Scientist: The target is the ferredoxin component of the naphthalene 1,2-dioxygenase system from Burkholderiales.

Target sequence: MSAVMQAADDMPPWHEVGALEALFAERACHGVTIDGRRIGLFLVDGAVHAIDDMCTHGNALLSDGELEGHEIECPLHAGLFDVRNGRAMCAPLTRDAAAHDVRVETGKVFVRVGSGA

Starting minibinder: NRERQRFRQRFPQFFDPREQEHDQYYEQYQQYLQQGQDLQKQQELLQKTNALKEKFREFNRQNKDLWHKYFQ

Computed backbone of the complex, before any changes:
């Protein structure tokens, strides 16, 4: 659990999730848990994107799927999400995945949950 | 839930009827993978899930234009 400053602010806190090189050493997809919420991290063209990791159609994690370009394919039923904004791109999806803010500073990745939609 | 089930009834062409079978194989595969047991069984389940997933890709592609009208 990363060091979380204050939960009483109006803004969600930034969570340090790890070093960029470590997170994506093997694959461009990495799942993390922040305050009980599963977040998928995706490296596309040098930029890190964060969306909810749970597929909105089936019980599977998007970070376990196949990333091609900026689209992550859910491993269950092959629904595609745009990792940059969480938008559902094809059947059988009926809901977007929530997107979250990401900041990379000094080679470390930070995520702010609940800041995107 | 009921909203998703109603949508499935109205637009069955968006949903491959084999989803439940695939979900069962995929869950079994994940359990074997997590336990690190029986590599032959892991490979058999992976092959079954990959074969069904390829059919889902085809099914989803065939309905992409109609899907886009309702969800864009």
């Amino acid at each position: 659990m990363s060091a979380v400053m204050q939960a009483a602010d109006d803004m969600p806190p930034w969570h340090e999730v790890g070093a960029l090189e470590a997170l994506f050493a093997e694959r461009a997809c990495h799942g993390v848990t922040i305050d009980g919420r599963r977040i998928g991290l995706f490296l596309v063209d040098g930029a890190v994107h964060a969306i909810d990791d749970m597929c909105t159609h089936g019980n599977a994690l998007l970070s376990d799927g196949e990333l091609e370009g900026h689209e992550i394919e859910c491993p269950l039923h092959a629904g595609l999400f745009d990792v940059r904004n969480g938008r559902a791109m094809c059947a059988p999806l009926t809901r977007d995945a929530a997107a979250h803010d990401v900041r990379v500073e000094t080679g470390k990745v930070f995520v702010r949950v609940g800041s995107g939609a | 839930n009921r909203e998703r089930q109603r949508f499935r009834q109205r637009f069955p062409q968006f949903f491959d009827p084999r989803e439940q079978e695939h979900d069962q194989y995929y869950e079994q595969y994940q359990q074997y993978l997590q336990q690190g047991q029986d590599l032959q069984k892991q490979q058999e389940l992976l092959q079954k899930t990959n074969a069904l997933k390829e059919k889902f890709r085809e099914f989803n592609r065939q309905n992409k234009d109609l899907w886009h009208k309702y969800f864009q």

All structures and changes in binding described here are computed predictions, not measurements.

The first step is H68→L. What does it do?

Colleague: Binder H68, on helix 2, has no steady contact with the target. The mutant ranks far higher and becomes the incumbent. Leucine rests against target M89, and probably helps by covering that exposed nonpolar side chain.

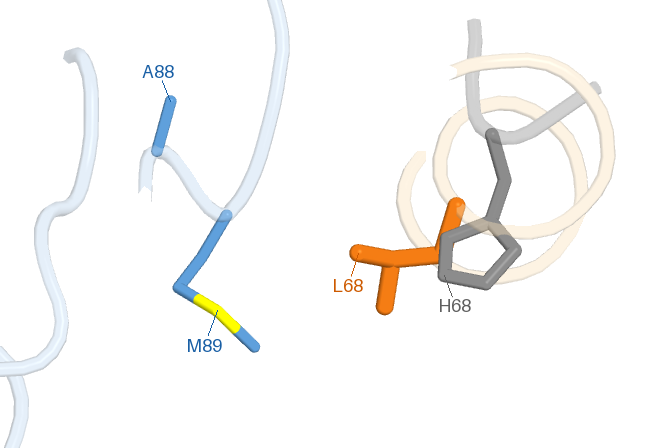
H68→L beside target A88 and M89, with the old side chain gray, the new one orange and target residues blue. The close-ups each come from a single predicted structure, whose polar contacts are dashed; only those that persist from model to model count as bonds in the text.

Scientist: What about R4→K + E19→I + W67→Y + L68→H?

Colleague: R4 pairs with target D96, E19 contacts target H57 and H77, W67 covers the target's A88–A91 loop, and L68 meets target M89. The set ranks lower than the incumbent. I19 touches target H77 and P92, and Y67 stays on the loop, but K4 and H68 make little contact. Undoing the leucine may contribute, though this step cannot separate the causes.

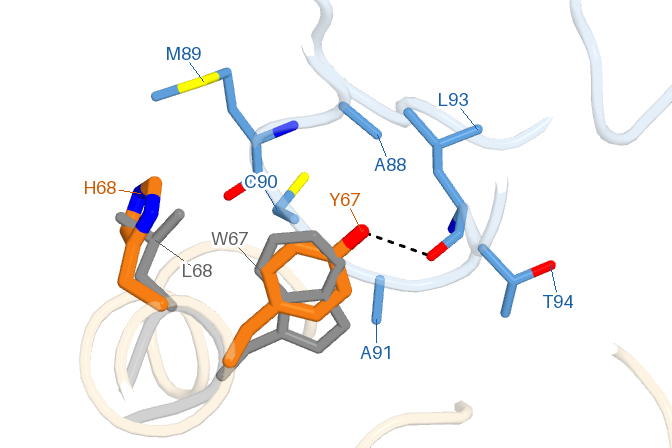
W67→Y and L68→H near target M89, C90, A91 and L93.

Scientist: And F56→Y alone?

Colleague: F56, on helix 2, lies against target H77. Adding the hydroxyl is expected to hurt, so phenylalanine stays. Tyrosine keeps the same partner, leaving no clear local explanation, although elsewhere binder R4 loses its salt bridge to target D96.

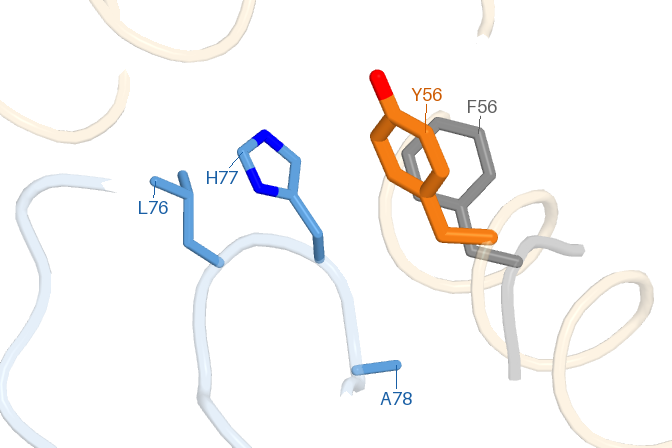
F56→Y with target L76, H77 and A78.

Scientist: How does W67→F fare?

Colleague: The tryptophan spans target A88 through A91. With phenylalanine there, the design ranks lower. The smaller ring no longer reaches A88, and binder N60 loses a hydrogen bond to the target's A91 backbone, suggesting a looser fit in this background.

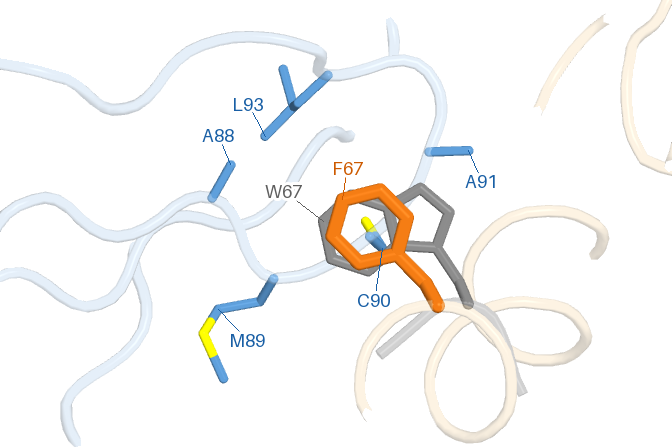
W67→F against target A88–A91 and L93.

Scientist: What comes of F15→Y + E19→I + N60→G + W67→F?

Colleague: F15 touches target P92 and T94, E19 hydrogen-bonds to target H57, N60 bonds to the backbone of target H77, A78 and A91, and W67 covers the loop. The combination ranks higher, and all four mutations carry forward. The binder shifts, and F67 now spans target A88–A91 and L93. I19 meets target H77, while Y15 and G60 make little contact. Perhaps glycine leaves room for the smaller ring to settle, but no single mutation can take the credit.

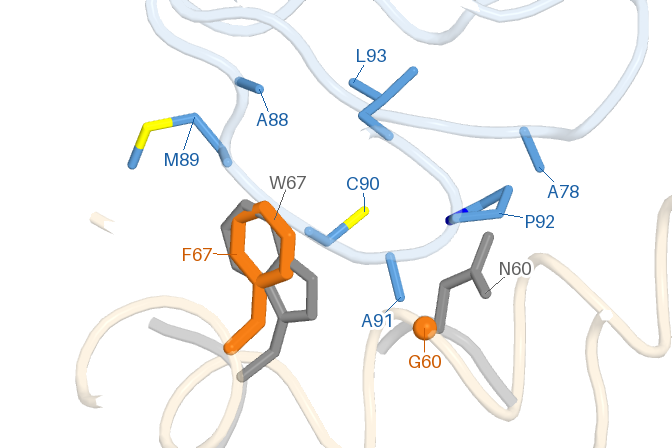
W67→F and N60→G among target A78 and A88–L93.

Scientist: From that incumbent, what about R2→Q + Y15→F + E58→Q + F67→Y?

Colleague: Of these residues, only F67 holds the target steadily, along its A88–L93 loop. This step is expected to hurt greatly. The pose moves, F15 finds target T94, and Y67 bonds to the backbone of target L93 but leaves A88. Binder F7 also loses its contacts, so the new hydrogen bond may not repay the disrupted packing.

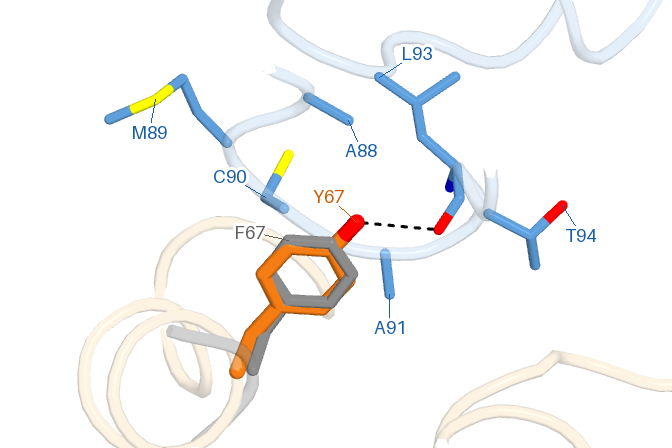
F67→Y beside target A88–A91, L93 and T94.

Scientist: Take F7→Y + F56→N + L68→D + Q72→E.

Colleague: F7 covers target A91, P92 and T94, F56 meets target H77, L68 meets target M89, and the terminal Q72 engages target R87, A88 and D96. The result ranks far lower. In a shifted pose, D68 pairs with target R87, while the other three hardly engage. That salt bridge seems a poor trade for so much nonpolar contact.

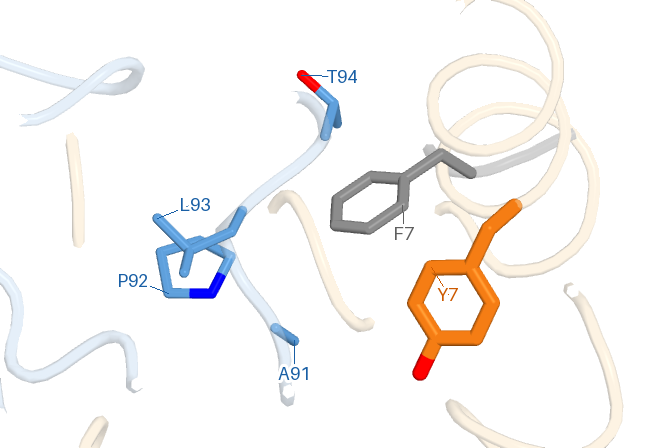
F7→Y near target A91–T94.

Scientist: What does D23→S do?

Colleague: D23, on helix 1, touches target L76 and hydrogen-bonds to target H77. This single mutation ranks far lower. Serine only grazes them, probably because it is too short to reach the histidine as the carboxylate does.

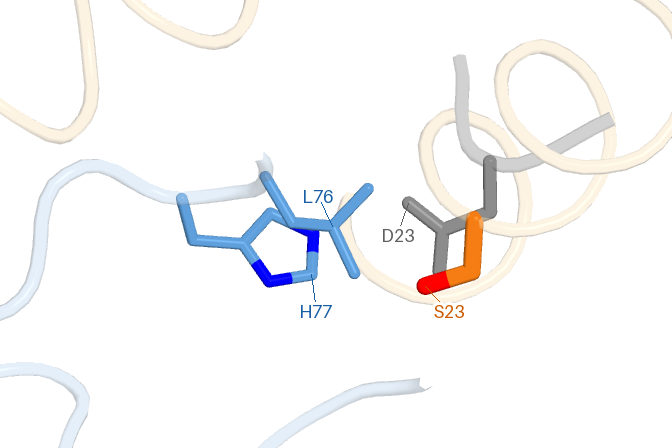
D23→S facing target L76 and H77.

Scientist: And R4→K + R61→K + K64→A + L68→R?

Colleague: R4 currently has no steady partner. R61 forms salt bridges with target E68 and E73, K64 pairs with target E71, and both K64 and L68 touch target M89. Together the mutations are expected to hurt badly. K4 pairs with target D96, and R68 takes over target E71 while keeping M89, but K61 and A64 largely disengage. The new charge pairs apparently cannot replace the old arrangement on helix 2.

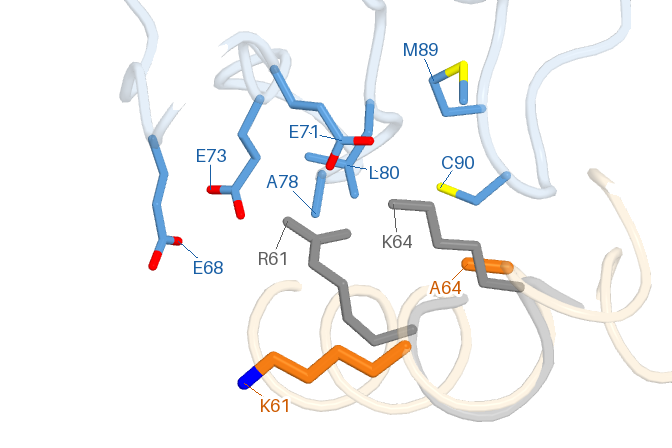
K64→A and R61→K opposite target E68, E71, E73 and M89.

Scientist: How about Y26→I?

Colleague: Y26, on helix 1, lies over target P75 and L76. Isoleucine ranks far lower there. It merely brushes L76, so the short, branched side chain likely lacks the ring's reach across this nonpolar patch.

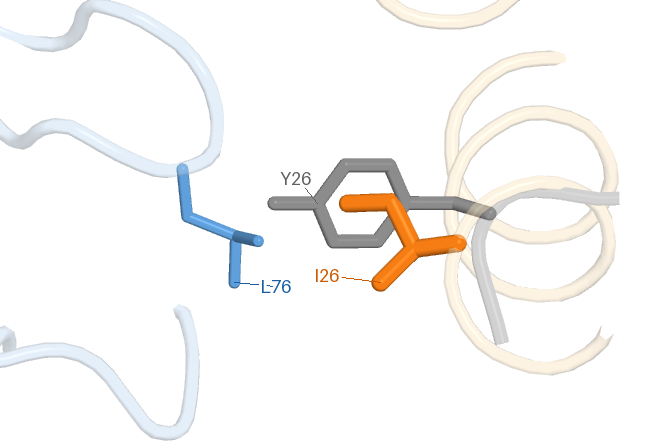
Y26→I beside target L76, with the old binder laid onto the new pose.

Scientist: What happens with F7→I + F14→I + I19→L + F67→M?

Colleague: F7 and F14 both contact target A91 and P92, F67 lines the same loop, and I19 meets target H77. The design ranks far below the incumbent. L19 keeps its histidine contact, but I7 lets go, I14 nearly does, and M67 retains only target C90 and A91. Replacing three broad rings plausibly leaves too much of the loop uncovered.

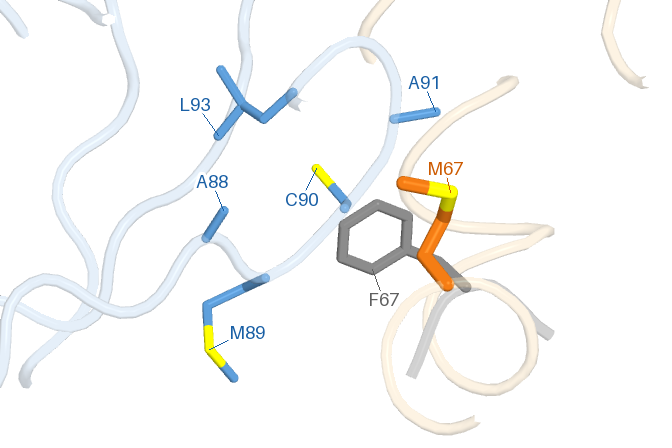
F67→M along target A88–A91 and L93.

Scientist: Consider F14→L + H22→M + F56→L + K64→E.

Colleague: F14 touches target A91 and P92, H22 bonds to the backbone of target L76, F56 meets target H77, and K64 pairs with target E71. These changes are expected to hurt severely. The binder's placement is too uncertain to assign contacts. Repulsion between E64 and target E71 is one possible cause.

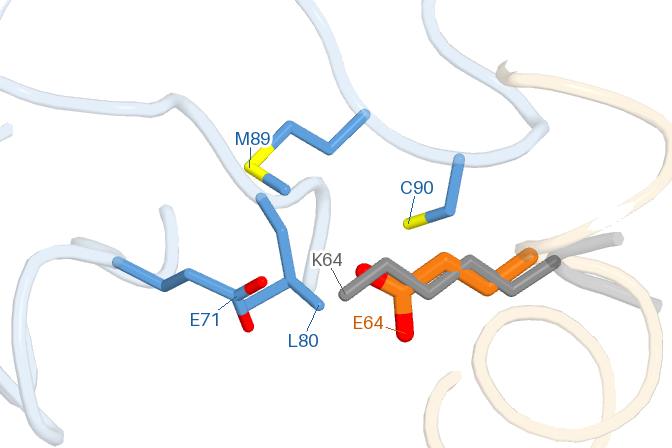
K64→E near target E71, L80, M89 and C90.

Scientist: What about F11→L + P12→E?

Colleague: Both sit in helix 1, where F11 touches target A91 and P12 has no steady partner. The pair is expected to help and gives the new incumbent. L11 keeps A91, and E12 makes no lasting contact. Binder Y15 now reaches target A91 and P92, and binder I19 gains P92, as binder F7 lets go. Removing proline may let the helix sit better, though neither mutation is tested alone.

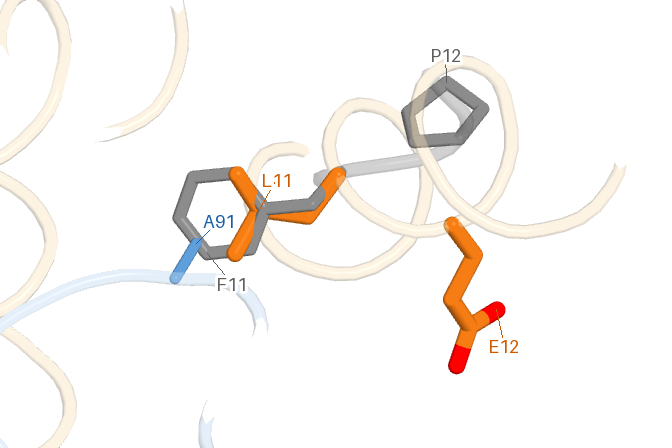
F11→L and P12→E with target A91.

Scientist: Then K55→Q + E58→Q + F67→W + F71→M?

Colleague: Only F67 has steady partners, target A88–A91 and L93. The ranking is about the same, so the incumbent stays. W67 covers A88–A91, and the other three remain unengaged. Either ring appears able to serve in this setting.

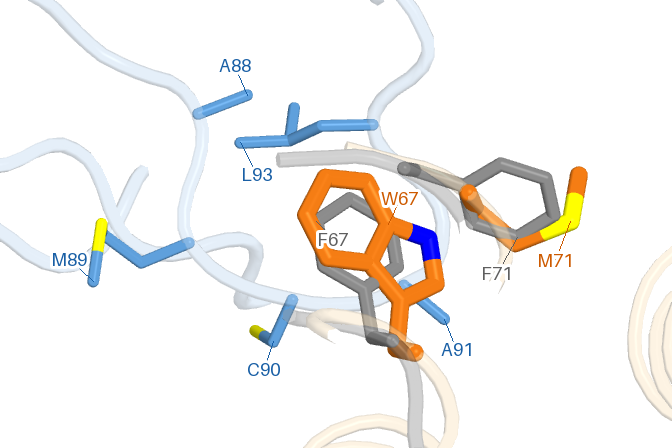
F67→W and F71→M by target A88–A91 and L93.

Scientist: How does D23→Q + L68→Y compare?

Colleague: D23 hydrogen-bonds to target H77, and L68 rests on target M89. This pair ranks lower. Q23 finds no stable partner, and Y68 only skims target R87. Both lost contacts look valuable from earlier single mutations, so either could be responsible.

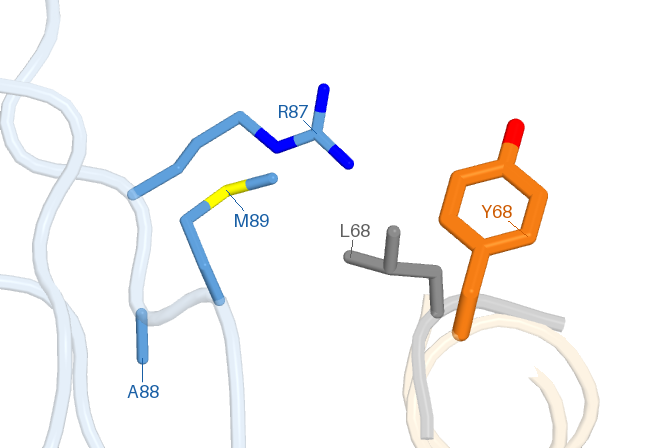
L68→Y near target R87, A88 and M89.

Scientist: And H22→N + Q72→E?

Colleague: H22 touches target L76 and H77 and bonds to the L76 backbone, while Q72 hydrogen-bonds to target R87, D96 and the A88 backbone. Changing both is expected to hurt. N22 scarcely reaches the target, and E72, though bonded to R87 through its backbone, brings negative charge near D96. Lost packing and repulsion may both contribute.

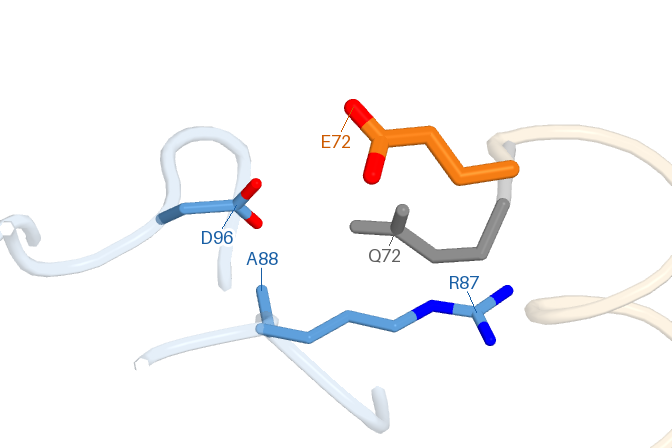
Q72→E among target R87, A88 and D96.

Scientist: What follows from H22→I + F67→M?

Colleague: H22 holds target L76 and H77, and F67 spans target A88–A91 and L93. The mutant ranks far lower. The binder shifts, with I22 keeping only H77 and M67 only C90 and A91. Isoleucine's side chain cannot hydrogen-bond and methionine offers no flat face, so the predicted grip probably loosens on both loops.

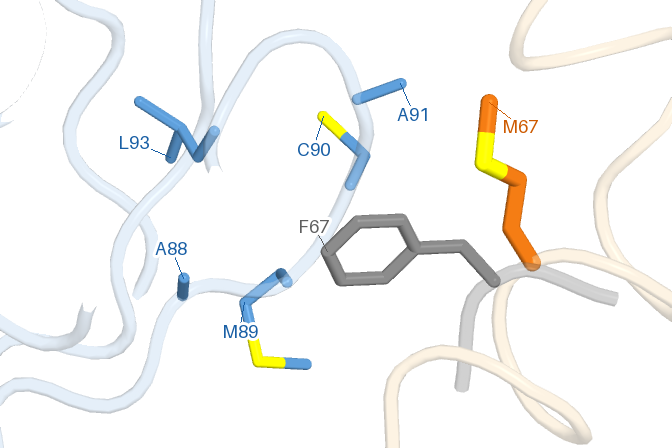
F67→M beside target A88–A91 and L93.

Scientist: What does R61→N do by itself?

Colleague: R61 forms salt bridges with target E68 and E73 and touches target L80. The rank is essentially unchanged, and the incumbent keeps arginine. N61 loses all those contacts, suggesting they add little, perhaps because water competes well for exposed charges.

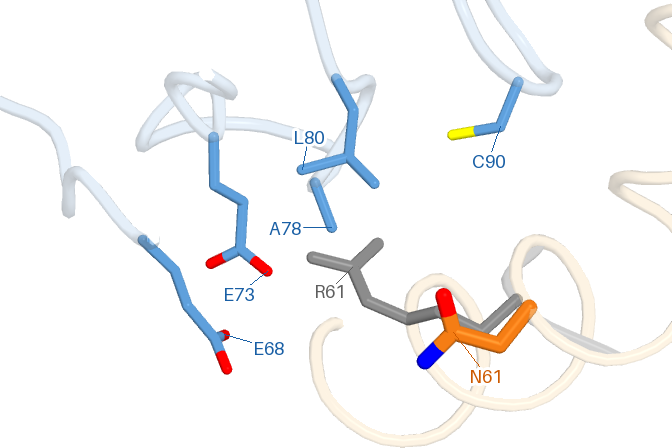
R61→N opposite target E68, E73 and L80.

Scientist: And I19→Y + D23→S + R61→V + F67→M?

Colleague: I19 touches target H77 and P92, D23 bonds to target H77, R61 pairs with target E68 and E73, and F67 lines the target's A88–L93 loop. This set is expected to hurt greatly. No reliable arrangement emerges, so contacts cannot explain it, but D23→S is a suspect given its earlier effect alone.

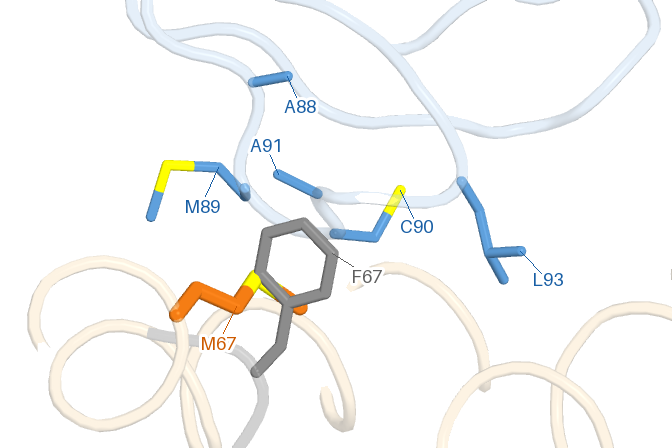
F67→M with target A88–A91 and L93.

Scientist: Which design is best overall?

Colleague: The incumbent, carrying F11→L + P12→E + F15→Y + E19→I + N60→G + W67→F + H68→L. It ranks far higher than the start, and its interface is predicted with confidence.

Final sequence: NRERQRFRQRLEQFYDPRIQEHDQYYEQYQQYLQQGQDLQKQQELLQKTNALKEKFREFGRQNKDLFLKYFQ

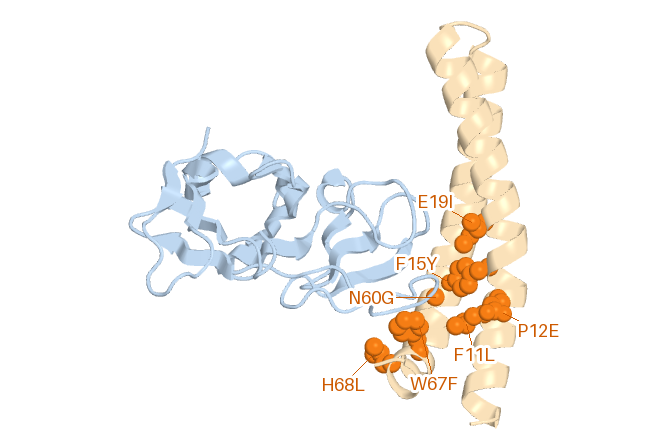
The final complex, with the target pale blue, the binder pale orange and side chains that differ from the start as orange spheres.

Scientist: So what does this target want from a binder?

Colleague: The predictions favor nonpolar cover over two target loops, supported by well-placed hydrogen bonds. At target P75–H77, single mutations support binder D23 for its bond to the histidine, Y26 for its reach to L76, and phenylalanine over tyrosine at 56. Binder H22 and I19 also pack there, though their evidence comes from combined changes.

Along target A88–L93, the clearest gain is binder L68 against M89. The predictions also favor phenylalanine or tryptophan at binder position 67, depending on the surrounding sequence, with binder L11 and Y15 adding cover around target A91. At the edge, binder K64 pairs with target E71 and the neutral binder Q72 bonds to target R87 and D96. Neither is tested alone, and the salt bridges of binder R61 appear dispensable.

The predictions disfavor serine at binder position 23 and isoleucine at 26. Every combination with methionine or tyrosine at 67, or an acidic residue at 64, 68 or 72, also ranks lower, though the blame is shared. Above all, they favor keeping both loops closely covered over trading that packing for extra salt bridges.